User: The target is a DUF1311 domain-containing protein from Bradyrhizobium.

Target sequence: MLDCGKAEIDKWDTRLNSAYQVLLAKSKGEAHAQLQTEQRAWLKHHLSETHRLAADPDNGSVAFLDSQAFELKDITDRTLLLERRANQ

Starting antibody Fv: VH: EVQLVQSGAEVKKPGESLKISCKGSGYDITDYSIGWVRQMPGKGLEWMGDINLDNSDTTYSEKFKVQVTISADKSISTAYLQWSSLKASDTAMYYCARARRGYNELPYDYFDYWGQGTLVTVSS VL: DIVMTQTPLSLSVTPGQPASISCRSSQSLDVDGVPVFLHWYLQKPGQSPQLLIYKVVFRFSGVPDRFSGSGSGTDFTLKISRVEAEDVGVYYCSQSKQLPLTFGQGTKVEIK

Predicted starting complex, target first:
């Protein structure tokens, strides 16, 4: 489970970065700055929540699985959103 | 089943050239970079540089930038570390390691899988 | 360059007892208050380094839960709750916040 989850997360993380770079290259001026601000805010929440879930001392291995599940879903949702925007 | 397999140990003399290899398998090479790490006898780890096997984008530590060349052949999933003129001070263990690079506003990541190492001995 | 300083450089531990290794960076390894740029490796005798802990707190695949990482800012800790014979080797912290990537000097852990 944990190994499969990380491999899947890595694949989506690659897609996320690709989608983000496509949007950055297409954007100019205020829209470019807005996109960067949006992505940094997403990343802050993503990392804070992933860290919080993994660090829960009461859940042990369950905490790590919960963190991984959140991480995968959050990356997947963000990737698909950015990919849709890139196609507009 | 991710594996990084390095070429075998080398015994060389000062002034000779050398090219050592690191072949990755069990993963999609376009998602990762290969980094090179030096360990001098009895010493710690030093990052030398890395290469993205998909597009050959290469990054060097300033310390090693003029001393070595990092290259790749993506058709065989292989990264290379190369010296044009070895020095006795190049005697060390050289590791390759897999990493992700420069994603999503984070500049760099960690090395998750490592090769077995290539011992290079340079002596008169 | 971000300098990584480990303490102690050598540690001799009775089997079954806890061990703690400190890693200190010359610059913060946080992004927006989240510590993510610090990683831990173990090099067992005669072996390649292997990843133990990534992004401060995450255990890599196959790493026993007796290993845990913590810290933020410039101060980080690797803990082994009960040291076993297979845990001997040299432990390295590293940072991935900026180039050049840098490692601590290493902490040699031995069984006494």
């Amino acid at each position: 489970m944990l190994d499969c989850g990380k491999a899947e997360i890595d694949k989506w993380d690659t897609r996320l970065n690709s989608a983000y770079q496509v949007l950055l290259a297409k954007s100019k001026g205020e829209a470019h700055a807005q996109l960067q601000t949006e992505q940094r805010a997403w990343l802050k929440h993503h990392l804070s929540e992933t860290h919080r879930l993994a660090a829960d001392p009461d859940n042990g291995s369950v905490a790590f699985l919960d963190s991984q599940a959140f991480e995968l879903k959050d990356i997947t949702d963000r990737t698909l959103l950015l990919e849709r925007r890139a196609n507009q | 089943e991710v594996q990084l397999v390095q070429s075998g140990a080398e015994v060389k003399k000062p002034g000779e050239s050398l090219k050592i290899s690191c072949k990755g398998s069990g993963y999609d090479i376009t998602d990762y970079s290969i980094g090179w790490v030096r360990q001098m006898p009895g010493k710690g780890l030093e990052w030398m540089g890395d290469i993205n096997l998909d597009n050959s984008d290469t990054t060097y530590s300033e310390k090693f930038k003029v001393q070595v060349t990092i290259s790749a052949d993506k058709s065989i999933s292989t990264a290379y570390l190369q010296w044009s003129s070895l020095k006795a001070s190049d005697t060390a263990m050289y590791y390759c390691a897999r990493a992700r690079r420069g994603y999503n506003e984070l500049p760099y990541d960690y090395f998750d899988y490592w090769g077995q190492g290539t011992l290079v001995t340079v002596s008169s | 360059d971000i300098v990584m300083t480990q303490t102690p450089l050598s540690l001799s531990v009775t089997p079954g007892q806890p061990a703690s290794i400190s890693c200190r960076s010359s610059q913060s390894l946080d992004v927006d208050g989240v510590p993510v740029f610090l990683h831990w490796y173990l090099q067992k005798p005669g072996q390649s380094p292997q990843l133990l802990i990534y992004k401060v707190v995450f255990r890599f695949s196959g790493v026993p839960d007796r290993f845990s990482g913590s810290g933020s800012g410039t101060d980080f800790t690797l803990k082994i709750s009960r040291v076993e014979a297979e845990d001997v080797g040299v432990y390295y912290c590293s940072q991935s916040k900026q180039l050049p990537l840098t490692f601590g000097q290493g902490t040699k852990v031995e069984i006494k």

Reply: None of these binders has been made or tested, so every structure and outcome here is a prediction.

User: With each chain numbered sequentially, what does heavy-chain R100Y do in the first trial?

Reply: It ranks lower than the starting design. Arg100, in CDR-H3, lies against target Asp10, forms a salt bridge with Asp13 and hydrogen-bonds to Thr14. The tyrosine variant cannot be placed reliably, so it is only an inference that a bulky, uncharged ring suits this acidic patch poorly.

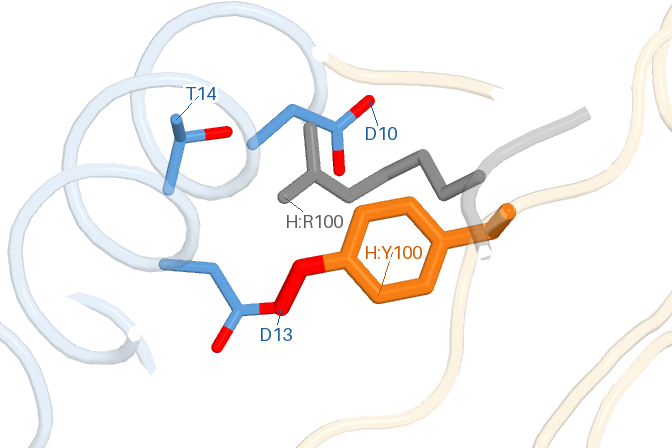
Heavy-chain R100Y beside target Asp10, Asp13 and Thr14, with the old side chain gray, the new one orange and target residues blue. Only one of the repeated predictions is pictured each time, with dashes for its possible hydrogen bonds; the text follows the consensus of the predictions, so the two can differ.

User: What about light-chain Y54W/S61R?

Reply: The pair underperforms in silico. Framework Tyr54 rests against target Lys6, and Ser61 in CDR-L2 hydrogen-bonds to target Asp3. Both replacements are larger and may crowd this area, but the variant has no dependable binding geometry, and neither can be blamed individually.

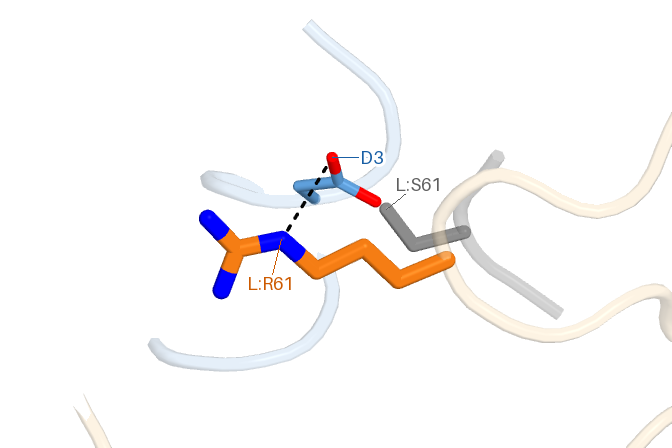
Light-chain S61R beside target Asp3.

User: And light-chain Y54F/S61T, at the same positions?

Reply: This trial ranks about level with the start. Phe54 keeps the contact with target Lys6, while Thr61 touches target Asp3 without the hydrogen bond. Heavy-chain Asn104 also gains a contact with target Gln39. Replacements of similar size seem tolerated, but neither is carried forward.

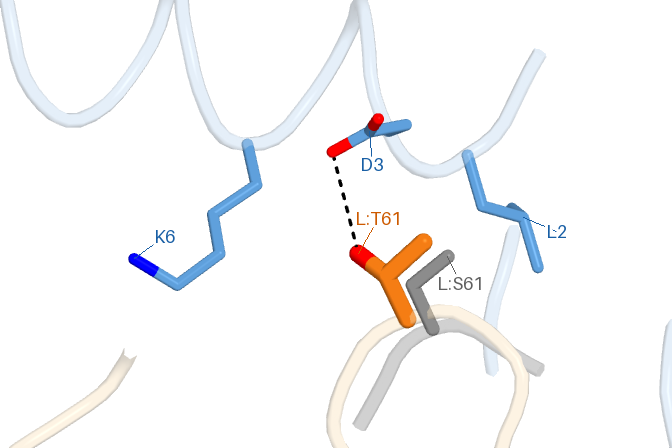
Light-chain S61T with target Leu2, Asp3 and Lys6.

User: How does heavy-chain L106G fare?

Reply: It comes out behind in the prediction. Leu106 in CDR-H3 makes a hydrophobic contact with target Leu43. Glycine removes that side chain and may also loosen the loop. Either could explain the drop, though the variant's placement is too uncertain to tell.

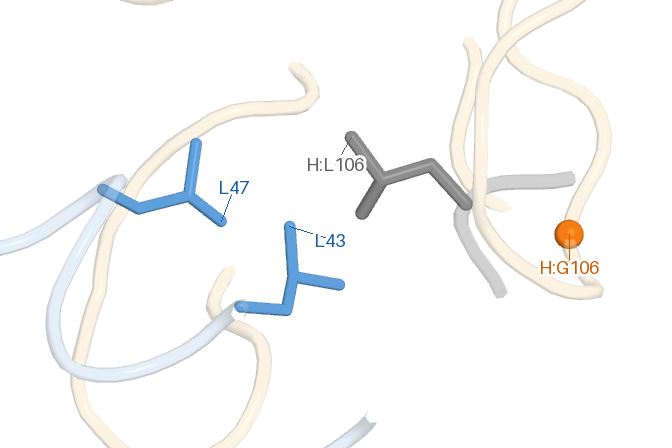
Heavy-chain L106G, overlaid on the earlier design's pose, near target Leu43 and Leu47.

User: What happens with light-chain P35N?

Reply: The ranking is essentially unchanged. Pro35 in CDR-L1 sits against target His51, whereas asparagine only grazes it. That suggests this proline contact contributes little, although the design keeps Pro35.

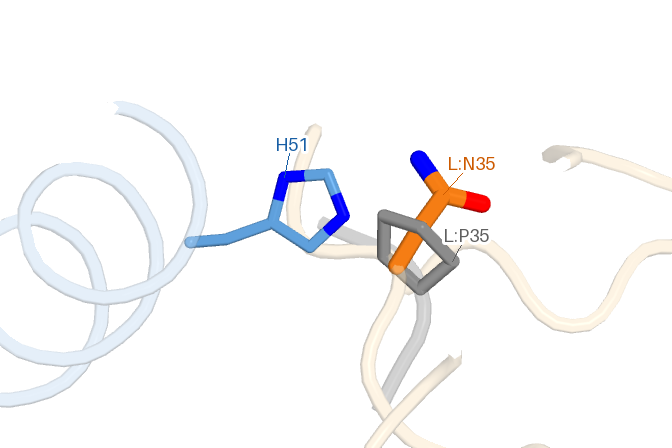
Light-chain P35N next to target His51.

User: What does heavy-chain R98G/Y103L do?

Reply: It ranks lower than the start. Of these CDR-H3 residues, Arg98 has no consistent target contact, while Tyr103 leans on target Asp13. No trustworthy complex emerges for the variant. Losing the aromatic ring or changing the base of the loop could each matter, and this trial does not separate them.

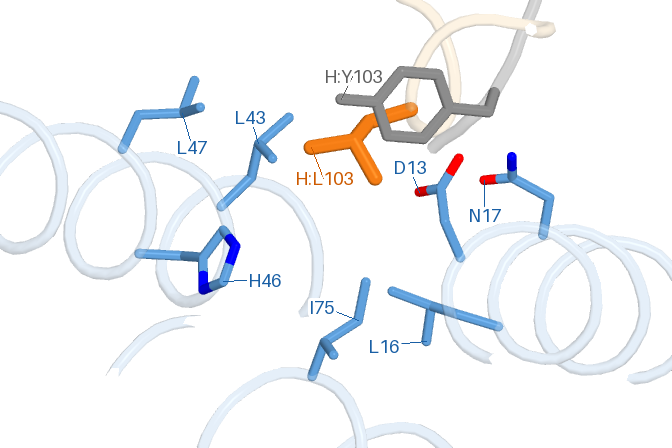
Heavy-chain Y103L among target residues including Asp13, Leu43, His46 and Ile75.

User: How about light-chain V34S?

Reply: It comes out about even in the prediction. Val34 in CDR-L1 contacts target Leu47 and Ser48, while the smaller serine only brushes these and Lys44. Heavy-chain Arg98 also ends up near the similarly charged target Lys6. Neither change appears costly, and the start remains the best design so far.

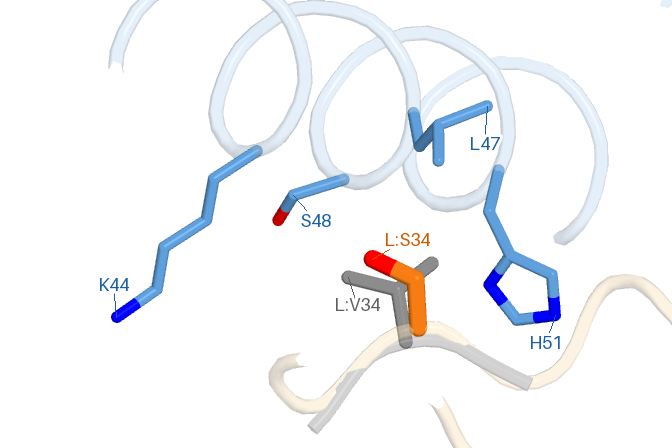
Light-chain V34S with target Lys44, Leu47, Ser48 and His51.

User: And light-chain K55V?

Reply: This substitution underperforms in silico. Lys55 in CDR-L2 only just reaches target Glu71, so direct contact explains little, and the valine variant has no reliable docked arrangement. Opposite charges attract over a distance, however, and valine may forfeit that attraction.

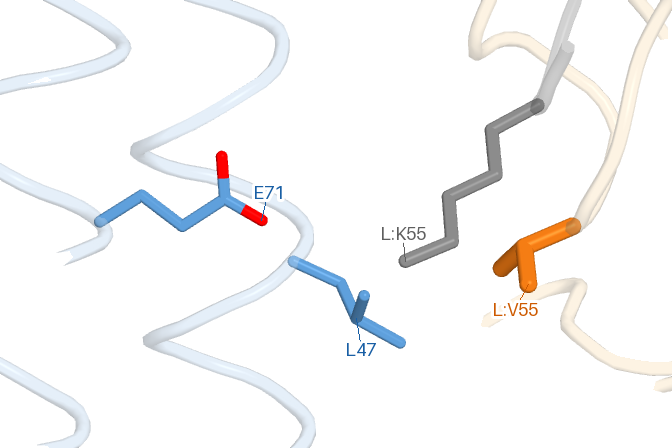
Light-chain K55V near target Leu47 and Glu71.

User: What comes of heavy-chain E105W?

Reply: It ranks about the same and is not kept. Glu105 in CDR-H3 hydrogen-bonds to target Tyr20 and forms a salt bridge with Arg40. Tryptophan instead lays its ring against target Tyr20, Gln39 and Arg40, so the added surface contact may offset the lost polar bonds.

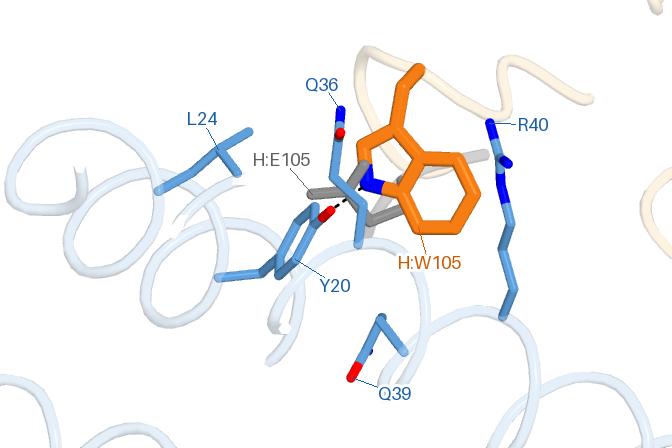
Heavy-chain E105W near target Tyr20, Gln39 and Arg40, with the old binder overlaid on the new pose.

User: What does light-chain V31F do?

Reply: It comes out far ahead in the prediction and becomes the best design so far. Val31 in CDR-L1 scarcely reaches target Leu47. Phe31 settles against target Arg40, Leu43, Lys44 and Leu47, along one face of a helix. The ring probably fills space that valine leaves empty, covering the leucines and the hydrocarbon stems of the charged residues.

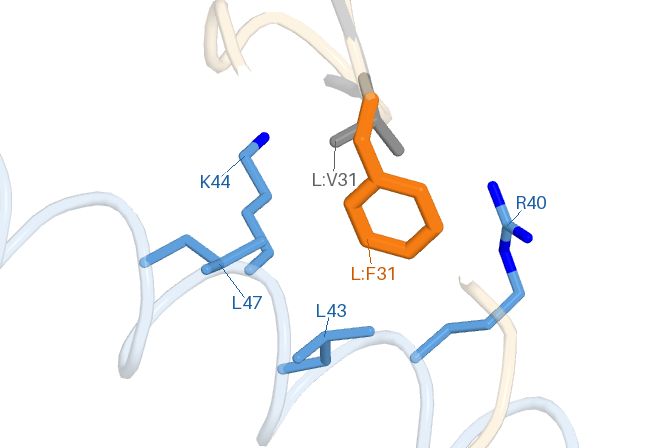
Light-chain V31F with target Arg40, Leu43, Lys44 and Leu47.

User: With that carried forward, how does heavy-chain N104D fare?

Reply: It ranks level with the best design so far. In that design, Asn104 in CDR-H3 contacts target Leu16 and Tyr20 and hydrogen-bonds to Gln39. Aspartate bonds to target Gln21 instead. Heavy-chain Tyr103 gains a hydrogen bond to target Asp13, while light-chain Arg59 loses contact with target Phe64. These exchanges seem to cancel, and Asn104 stays.

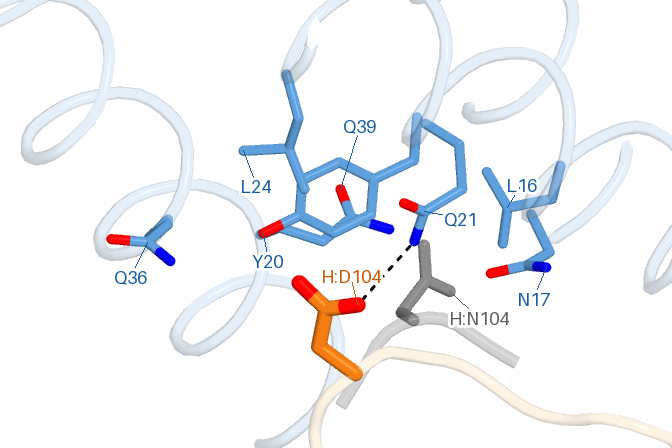
Heavy-chain N104D among target residues including Leu16, Tyr20, Gln21 and Gln39.

User: What about light-chain R59Y?

Reply: The ranking hardly moves, so the substitution is set aside. Arg59 in CDR-L2 lies against target Phe64, whereas tyrosine only skims the target's Gly60, Ser61 and Phe64. A new salt bridge between heavy-chain Asp112 and target Lys6 may compensate for the looser contact.

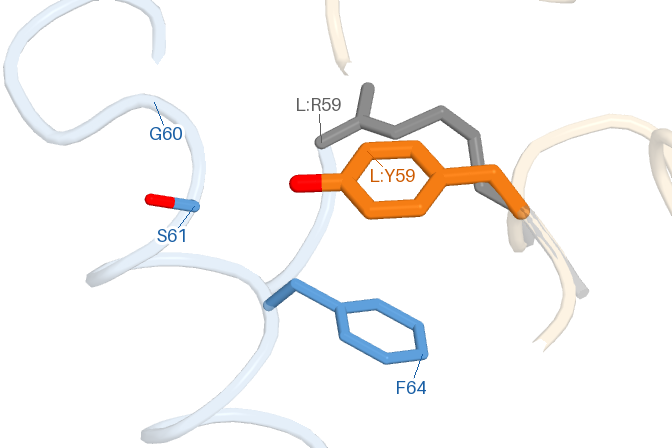
Light-chain R59Y beside target Gly60, Ser61 and Phe64.

User: And the combination heavy-chain N104D/light-chain F31I?

Reply: It underperforms the best design so far in silico. Light-chain Ile31 barely reaches target Leu47, giving up the ring's broad contact. Heavy-chain Asp104 lacks the asparagine's hydrogen bond and only grazes target Asn17, Gln39 and Leu43. Since N104D alone is neutral, F31I is the likelier cause. Isoleucine and valine both fall short here, suggesting that the position needs reach and a flat surface as well as hydrophobicity.

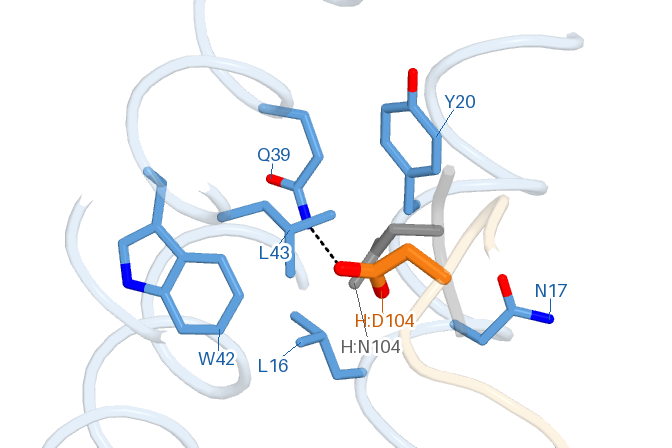
Heavy-chain N104D among target residues including Asn17, Tyr20, Gln39 and Leu43.

User: What happens with heavy-chain R98Y/light-chain V36F?

Reply: The pair ranks far lower. Heavy-chain Arg98 lightly touches target Asp10, and tyrosine finds no steady partner. In CDR-L1, Phe36 contacts target Leu47 just as valine does. Elsewhere, heavy-chain Tyr32 loses its hydrogen bond and packing with target Asp10, and heavy-chain Arg100 loses its packing against target Asp13, although heavy-chain Glu105 gains a hydrogen bond to target Gln36. Added bulk may shift the heavy-chain loops, but either substitution could be responsible.

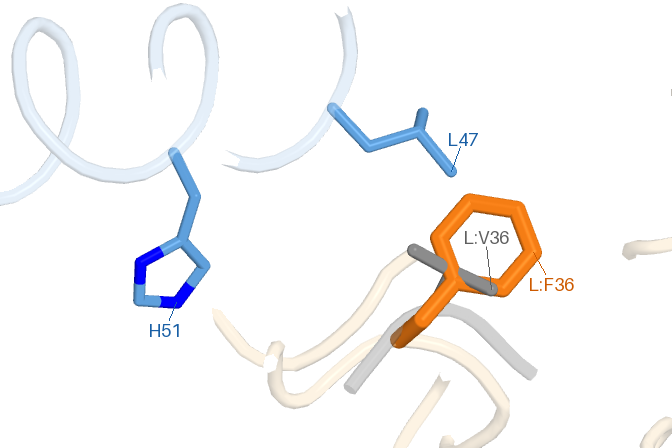
Light-chain V36F beside target Leu47 and His51.

User: How does heavy-chain R100S/light-chain V57I do?

Reply: It outperforms the best design so far in silico, and both substitutions are carried forward. In CDR-L2, Val57 contacts target His51, while the longer isoleucine also reaches Ala54 and Ala55, small nonpolar partners that suit it. Heavy-chain Ser100 only brushes target Lys6 and Asp10, giving up arginine's salt bridge to Asp13 and hydrogen bonds to Thr14 and the Asp10 backbone. Light-chain Arg59 also loses contact with target Phe64.

Neither substitution is tried alone, so the credit cannot be divided. Arginine is dispensable in this combination, which hints that the earlier R100Y result involves the ring's bulk.

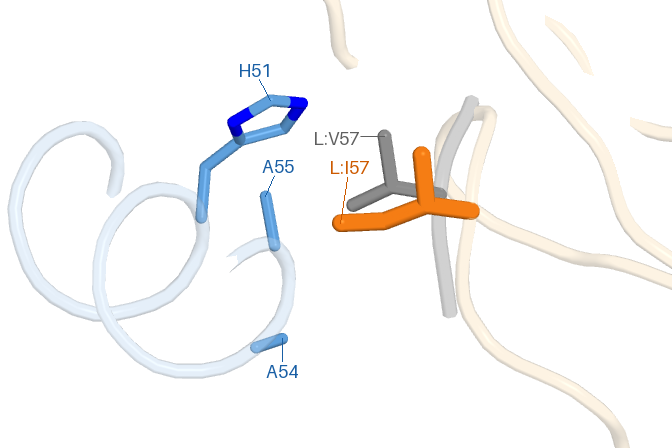
Light-chain V57I with target His51, Ala54 and Ala55.

User: What about heavy-chain D31Y/Y103V?

Reply: This trial roughly ties in the prediction, and neither substitution is kept. In CDR-H1, Asp31 hydrogen-bonds to target Thr14, while tyrosine rests against Lys11 and Thr14. Heavy-chain Tyr103 contacts target Asp13, Leu43, His46 and Ile75, with a hydrogen bond to His46, and valine retains only Asp13 and Leu43. A gain at one site may mask a loss at the other, or both may matter little.

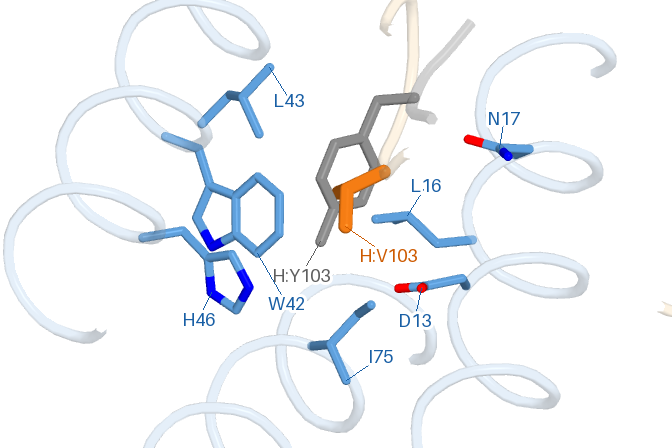
Heavy-chain Y103V among target residues including Asp13, Leu43, His46 and Ile75.

User: And light-chain D32H?

Reply: It comes out behind in the prediction. Asp32 in CDR-L1 forms a salt bridge with target Arg40 and lies against Lys44. Histidine keeps only the Lys44 contact, and light-chain Ile57 loses touch with target Ala55. A negative charge probably suits this basic patch better than a mostly neutral ring.

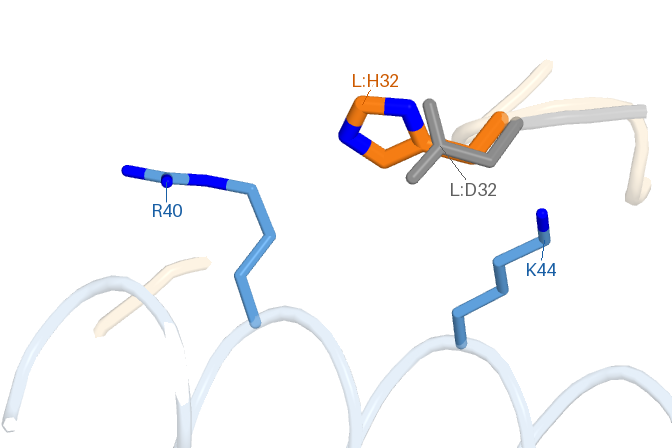
Light-chain D32H beside target Arg40 and Lys44.

User: Which design ranks highest overall?

Reply: The one carrying heavy-chain R100S and light-chain V31F/V57I. It ranks far higher than the start, and its interface is predicted with moderate confidence.

Final sequence: VH: EVQLVQSGAEVKKPGESLKISCKGSGYDITDYSIGWVRQMPGKGLEWMGDINLDNSDTTYSEKFKVQVTISADKSISTAYLQWSSLKASDTAMYYCARASRGYNELPYDYFDYWGQGTLVTVSS VL: DIVMTQTPLSLSVTPGQPASISCRSSQSLDFDGVPVFLHWYLQKPGQSPQLLIYKVIFRFSGVPDRFSGSGSGTDFTLKISRVEAEDVGVYYCSQSKQLPLTFGQGTKVEIK

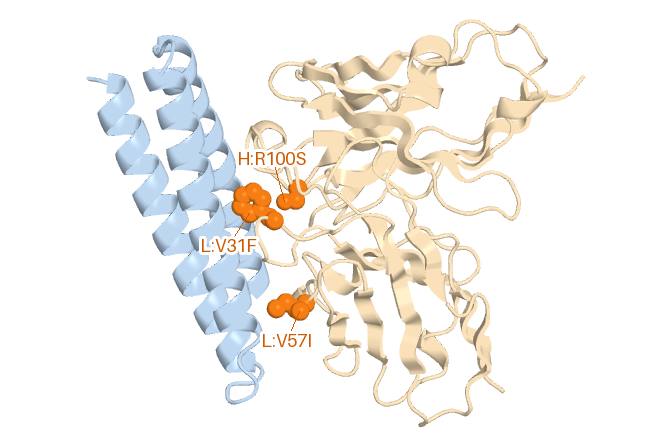
The whole final complex, with the target pale blue, the binder pale orange and side chains that differ from the start as orange spheres.

User: What does this target want from a binder?

Reply: The predictions most clearly favor an aromatic ring at light-chain position 31, covering target Arg40, Leu43, Lys44 and Leu47. Around it, they favor acidic light-chain Asp32 facing target Arg40, hydrophobic heavy-chain Leu106 against target Leu43, and basic light-chain Lys55, which pairs with target Glu71 in the final model. They also favor light-chain Ile57 over target His51, Ala54 and Ala55, in combination with a small serine at heavy-chain position 100.

The final model also has heavy-chain Tyr32 and Tyr110 hydrogen-bonding to target Asp10 and Lys6, respectively, and light-chain Phe58 against target Thr50, Ala54 and Phe64, though no trial changes these residues. Light-chain positions 34, 35 and 59 and heavy-chain positions 104 and 105 accept the single substitutions tried without benefit.

The predictions argue against valine or isoleucine at light-chain 31, removing the charge at light-chain 32 or 55, glycine at heavy-chain 106 and tyrosine at heavy-chain 100. As pairs, they disfavor light-chain Y54W/S61R, heavy-chain R98G/Y103L and, most strongly, heavy-chain R98Y/light-chain V36F. Extra bulk seems to pay only where it reaches more of the target without disturbing the contacts already there.